# Editing a nanobody against an anti-sigma factor antagonist

The target was an anti-sigma factor antagonist from Bacillota.

Target sequence: MKIEKTVDGTAAMLSLSGSLDALTAGELEAAVAALGEGITDLVLDLEKLEYVSSAGLRQFALAQRRMAGKGSFSLVRVPAFVRDVLTMTGLINHMEVLG

Starting nanobody, numbered sequentially along the chain: QVQLQESGGGLVQAGGSLRLSCAASGTISSIDGYGWYRQAPGKEREFVAAIVRDDMKFYADSVKGRFTISRDNAKNTVYLQMNSLKPEDTAVYYCAVLVRDRVTGRVTLYWGQGTQVTVSS

Modelled complex:
Amino acid sequence: MKIEKTVDGTAAMLSLSGSLDALTAGELEAAVAALGEGITDLVLDLEKLEYVSSAGLRQFALAQRRMAGKGSFSLVRVPAFVRDVLTMTGLINHMEVLG
Amino acid sequence: QVQLQESGGGLVQAGGSLRLSCAASGTISSIDGYGWYRQAPGKEREFVAAIVRDDMKFYADSVKGRFTISRDNAKNTVYLQMNSLKPEDTAVYYCAVLVRDRVTGRVTLYWGQGTQVTVSS
């Protein structure tokens, strides 16, 4: 899996490419953990995400929980299959999904 | 309108198996996926399993390795094979269909009436 980070002030965007699964979930976890304390707003750009497993969904939930009380967490450019699984698991109710 | 009919529930001993079926009927324009959910007495309804486009499957951690979701597109039917059942699997099981409105793009879950699964120790 490929993760590209862009920082603008207190906001960070992580752009995910490839598969987010049990083998790669640690990569996302590490990227979120490496964000500086000055980052209050986290955006995950999912345009190039090709697969997500339950382990991957857990990392979205952990990232949301990490940003709770600091600022915001949102998903952008969400592929249809990801949106469908977020809807069916109920996770969409705990996340801000933009476009 | 979409109607869903669950079947296959019942009473089973711990360690046993059941296969749930759910047939969708009515005006079905675009289906993004099917799901199974359950609600135990005094608890909130929880996600169990989903199957979406390209037969991509998702399971709650509590059932992974024991339950298998599948579907038959020709019959608009989704199945849940439940193996190695435990007393904590006792619940009303609901199927659902995720339908996309072709005009607005909005998605909605339509729900079945539920079928009781009881697992005795």

All structures and effects described here come from computer predictions, and none was measured.

## The CDRs around the target's Met88

The first candidate, D32K/A50N/L98V, was predicted to bind worse than the starting design. The binder's Ala50 in CDR2 had rested against target Met88, and its Leu98 in CDR3 against Asp84 and Met88, while Asp32 in CDR1 had no consistent partner. The edited binder could not be placed reliably, but a polar asparagine and a shorter valine may both have suited the greasy methionine poorly.

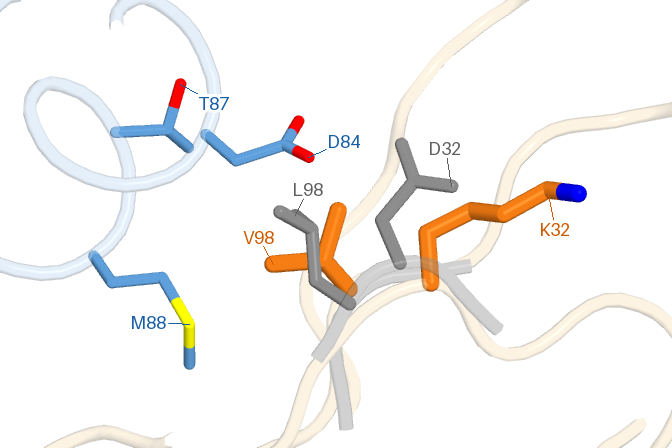
L98V and D32K are overlaid on the earlier pose near target Asp84, Thr87 and Met88, with old side chains gray, new ones orange and target residues blue. Each close-up shows one of several predicted models, with close polar atoms joined by dashes; the text counts only contacts that most of the models share.

With G33E/R53S, predicted affinity fell below that of the start. The binder's Gly33 in CDR1 had only grazed target Met88, and its Arg53 in CDR2 made no lasting contact. No dependable pose emerged, though glutamate would plausibly have put unwelcome bulk and charge beside the methionine.

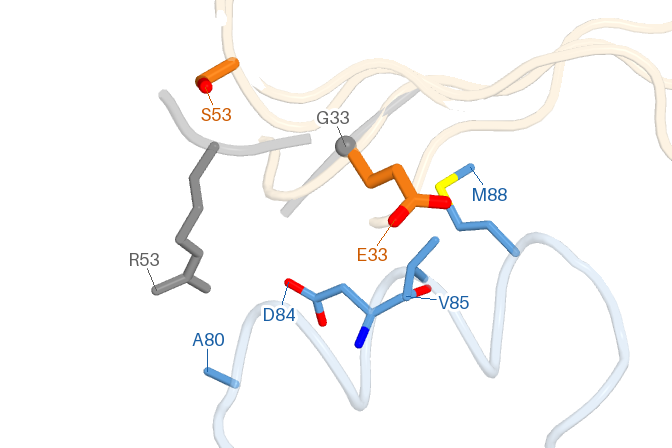
G33E and R53S are superimposed on the earlier pose with target Ala80, Asp84, Val85 and Met88.

Y34R/L98N/L109F also underperformed the start in silico. The binder's Tyr34 in CDR1 and Leu109 in CDR3 had brushed target Met88, whereas Leu98 pressed against it. Asparagine at 98 may have sacrificed that hydrophobic contact, although the uncertain pose and the accompanying edits left the cause open.

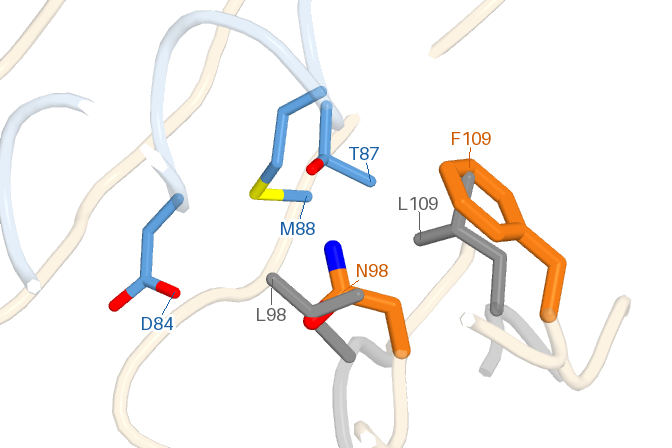
L98N and L109F are overlaid on the earlier pose beside target Asp84, Thr87 and Met88.

G35V/F58M/L109V was expected to be a weaker binder than the start. The binder's Phe58 in CDR2 had lain against target Leu57, with Gly35 in CDR1 and Leu109 at the fringe of target Met88. The new arrangement was unresolved. Methionine kept position 58 hydrophobic but perhaps could not replace a broad, rigid ring.

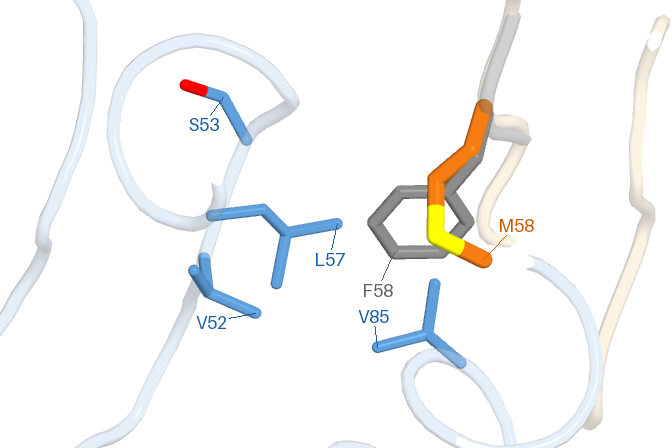
F58M is set on the earlier pose among target Val52, Ser53, Leu57 and Val85.

R53V/L98A/L109Y was predicted to impair binding, and the model settled on no clear pose. The binder's Arg53 had no regular contact to lose. Alanine at 98, however, was probably too short to cover target Asp84 and Met88 as leucine had, and a tyrosine ring at 109 was not enough to compensate.

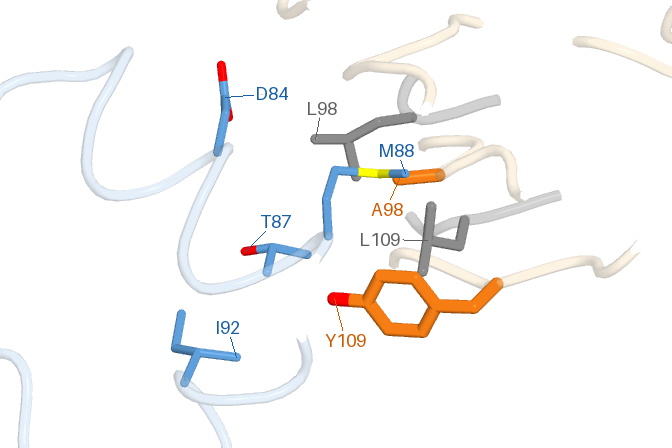
L109Y and L98A appear with target Asp84, Thr87, Met88 and Ile92.

For A50L/V107I/L109M, predicted affinity again fell. The binder's Val107 in CDR3 had no stable partner and Leu109 only skimmed target Met88, but Ala50 already reached that methionine with a single methyl group. Leucine might have crowded the spot, a guess that the ill-defined complex could not confirm.

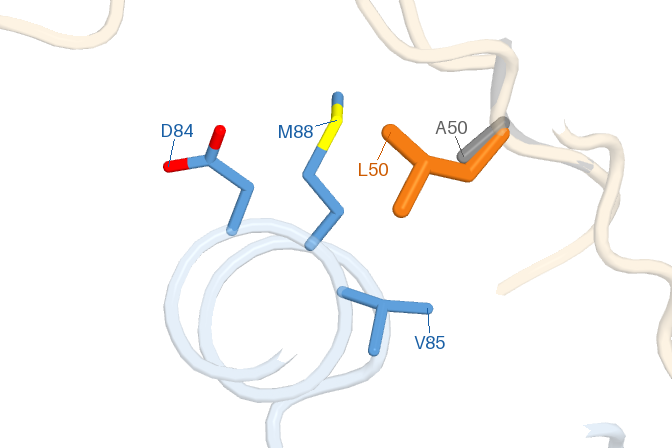
A50L is superimposed on the earlier pose next to target Asp84, Val85 and Met88.

G33Y/Y34V/L98K was predicted to bind worse than the start, which remained the best design so far. All three binder positions had bordered target Met88, with Leu98 also touching Asp84. Lysine could in principle pair with that aspartate, yet no reliable pose formed. Charge near the methionine or bulk at 33 may have interfered.

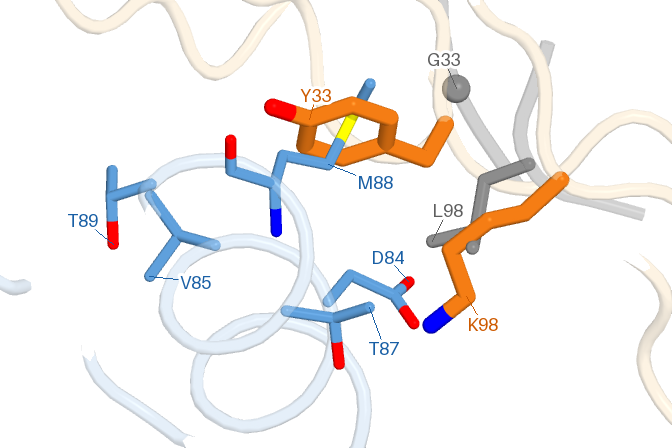
L98K and G33Y are overlaid on the earlier pose with target Asp84, Val85, Thr87, Met88 and Thr89.

## CDR1 and CDR3 along the target helix

G33A/D54K/V107T was expected to be a far stronger binder than the start. The binder's new Ala33 nestled against target Met88, which glycine had hardly reached. Its Thr107 now lightly touched target Asp84, while position 54 in CDR2 still had no steady partner. Elsewhere, binder Val52 gained contacts with target Asp84, Val85 and Met88, and framework Tyr37 stopped packing against Met88.

A methyl group at 33 may have filled a gap too small for glutamate or tyrosine, though no candidate tested it alone. All three edits were carried forward in the new best design so far.

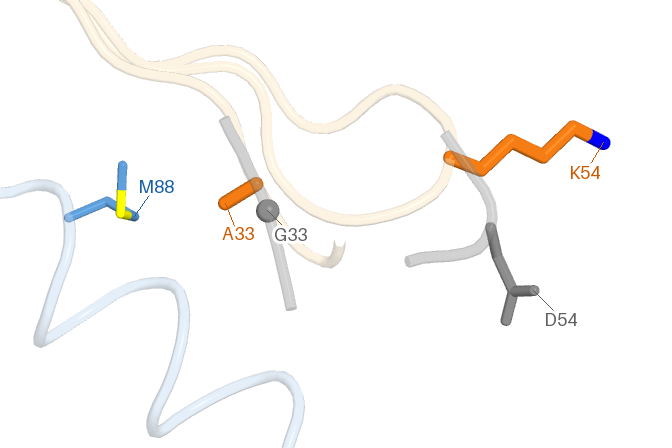
G33A and D54K are shown with target Met88.

L98G/L109A made predicted affinity fall steeply from this new level. In the best design so far, both binder leucines leaned on target Met88, and Leu98 on Asp84 as well. Trimming them presumably stripped away much of the methionine's nonpolar cover, and the binder could no longer be positioned with confidence.

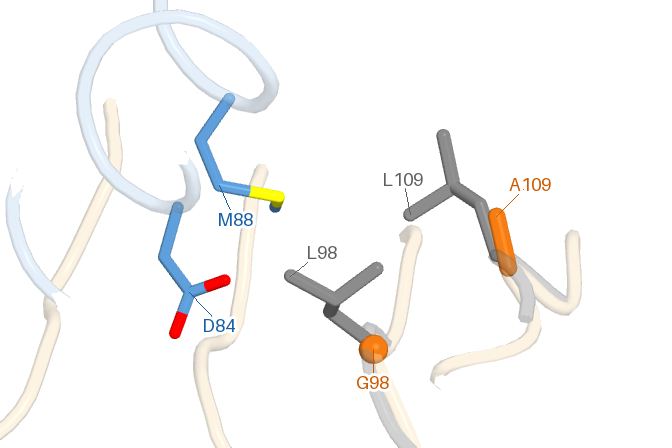
L98G and L109A are placed on the earlier pose beside target Asp84 and Met88.

Y34N/V52I left predicted binding essentially unchanged and was not kept. The binder's Asn34 grazed target Met88 just as tyrosine had, and its Ile52 in CDR2 preserved valine's contacts with target Asp84, Val85 and Met88. This suggested that position 34 did not need a ring and that 52 had room for a slightly larger branched side chain.

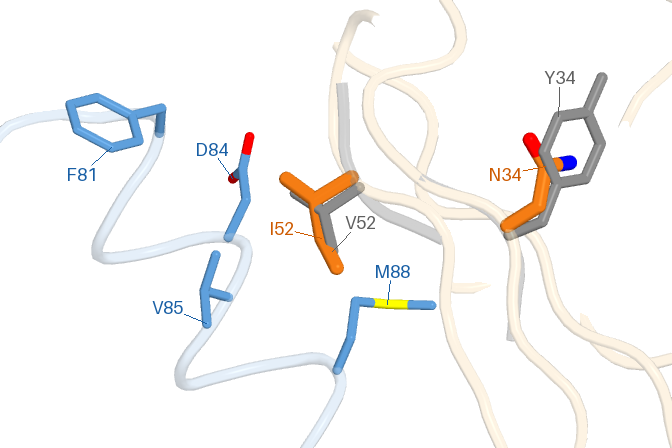
V52I and Y34N appear with target Phe81, Asp84, Val85 and Met88.

A33V/L109M badly underperformed the best design so far in silico. The binder's Ala33 and Leu109 had both sat against target Met88, and although the replacements were also hydrophobic, the pose became uncertain. Shape seemed to matter: valine may have overfilled the space at 33, or flexible methionine may have fitted less snugly at 109.

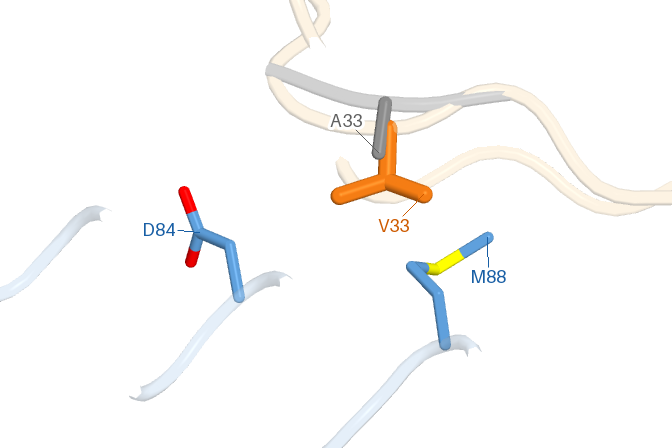
A33V is overlaid on the earlier pose near target Asp84 and Met88.

L98R/L109I was predicted to impair binding severely. The two binder leucines had flanked target Met88, and their replacements yielded no trustworthy pose. Like lysine before it, arginine at 98 offered a charge complementary to target Asp84 without rescuing the candidate, perhaps because this position also had to shelter the methionine.

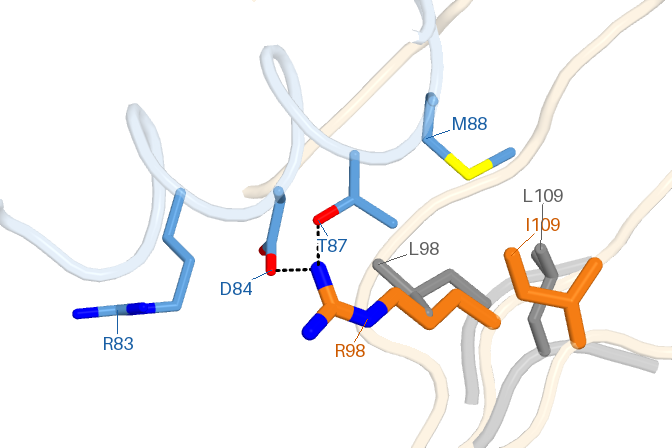
L98R and L109I are shown with target Arg83, Asp84, Thr87 and Met88.

## CDR2, CDR1 and the surface around the target's Asp84

D32L/A50G/F58N was predicted to bind much worse than the best design so far, and it docked differently. The binder's Phe58 had spanned target Ser53, Ser54, Leu57, Val85 and Thr89, whereas Asn58 instead hydrogen-bonded to the Met88 backbone. Binder Asp32 had sat against the like-charged target Asp84, but Leu32 merely brushed target Ser54. Position 50 touched Met88 only faintly before and after. One hydrogen bond was probably a poor exchange for the ring's broad contact.

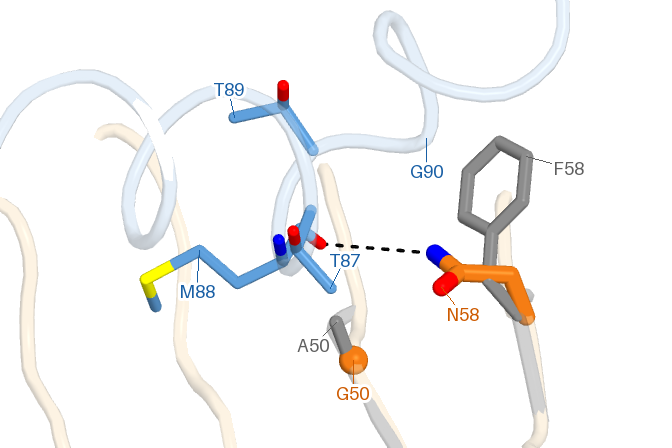
F58N and A50G are drawn with target Thr87, Met88, Thr89 and Gly90, with the old binder laid onto the new pose.

With D32Y/V52N, predicted affinity dropped sharply and no convincing complex formed. Tyrosine removed the binder's negative charge beside target Asp84 but may have been too bulky there. Asparagine at binder position 52 placed a polar group where valine and isoleucine had both met target Val85 and Met88, another possible cost.

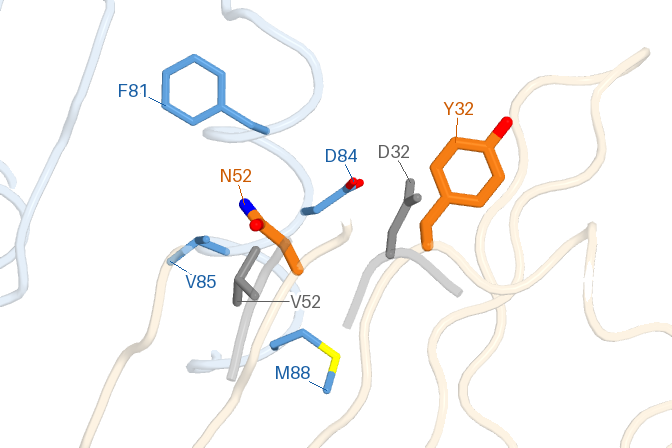
V52N and D32Y appear with target Phe81, Asp84, Val85 and Met88.

A50L/M56L/R100F was expected to be a much weaker binder than the best design so far. The binder's Met56 in CDR2 had lain across target Tyr51, Phe81 and Val85, while Ala50 just reached Met88 and Arg100 in CDR3 had no consistent partner. The resulting pose was unreliable. Branched leucine may have followed the aromatic surface less well than methionine, or caused crowding at 50.

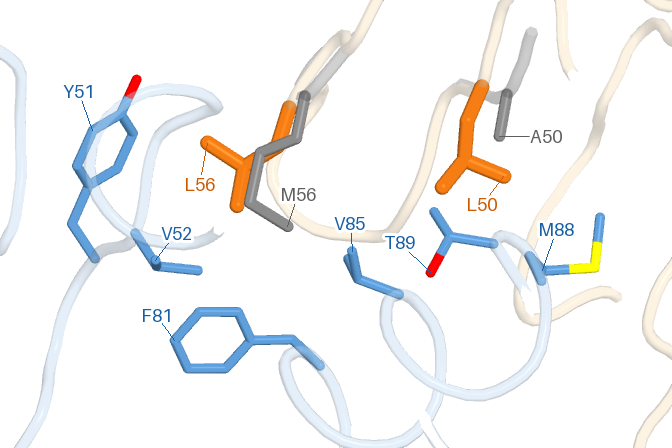
M56L and A50L are shown among target Tyr51, Val52, Phe81, Val85, Met88 and Thr89.

D32S/Y34W outperformed the best design so far in silico, and both edits were kept. The binder's Ser32 hydrogen-bonded to target Asp84, where aspartate had brought two negative charges together. Its Trp34 only skimmed Met88, as tyrosine had. Binder Tyr37 and Ala50 now packed against target Met88, while binder Val52 lost that contact. Binder Arg53 gave up a salt bridge to target Asp84 and gained a hydrogen bond to the Glu50 backbone.

Replacing repulsion with a small hydrogen-bond donor was a plausible explanation, consistent with the poorer results of candidates bearing lysine, leucine or tyrosine at 32. A contribution from Trp34 could not be excluded.

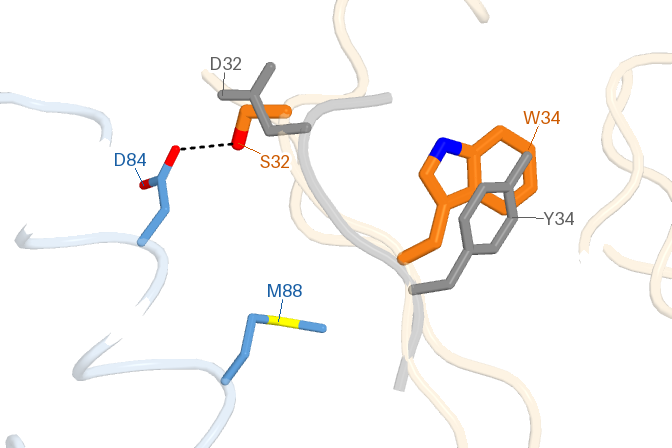
D32S and Y34W are shown with target Asp84 and Met88.

## The interface as a whole

The best design overall carried D32S/G33A/Y34W/D54K/V107T. It had a confidently modelled interface and was predicted to bind far better than the start.

Final sequence: QVQLQESGGGLVQAGGSLRLSCAASGTISSISAWGWYRQAPGKEREFVAAIVRKDMKFYADSVKGRFTISRDNAKNTVYLQMNSLKPEDTAVYYCAVLVRDRVTGRTTLYWGQGTQVTVSS

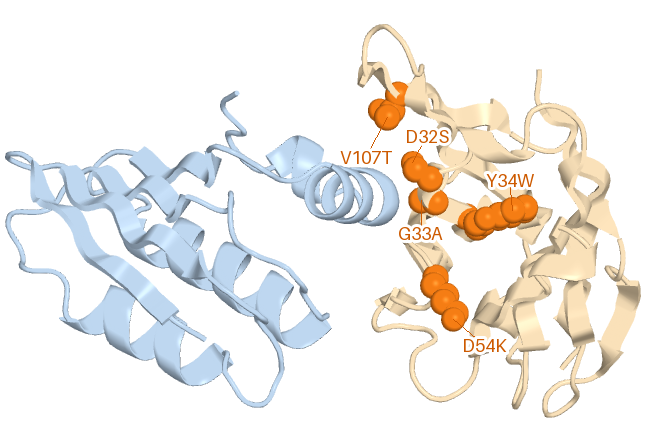
The whole final complex is shown with the target pale blue, the binder pale orange and the side chains that differ from the start as orange spheres.

The predictions favored a close-fitting, largely nonpolar pocket for the target's Met88. The binder built it from small alanines at 33 and 50, leucines at 98 and 109, and framework Phe47 and Tyr37, the latter also hydrogen-bonding to the Met88 backbone. At the neighboring target Asp84, they favored a small hydrogen-bond donor at binder position 32, joined in the final model by a salt bridge from Arg100.

CDR2 covered the adjoining surface. There the predictions favored a branched hydrophobic side chain at 52 against target Phe81, Asp84 and Val85, methionine at 56 against target Tyr51, Val52 and Phe81, and an aromatic ring at 58 over target Leu57 and its neighbors. Binder Arg53 added contacts with target Phe81 and the Glu50 backbone.

Because edits always came in groups, these preferences remained inferences. The predictions argued for avoiding anything larger than alanine at binder positions 33 and 50, acidic or bulky residues at 32, polar replacements at 52 and 58, and the loss of either leucine at 98 or 109.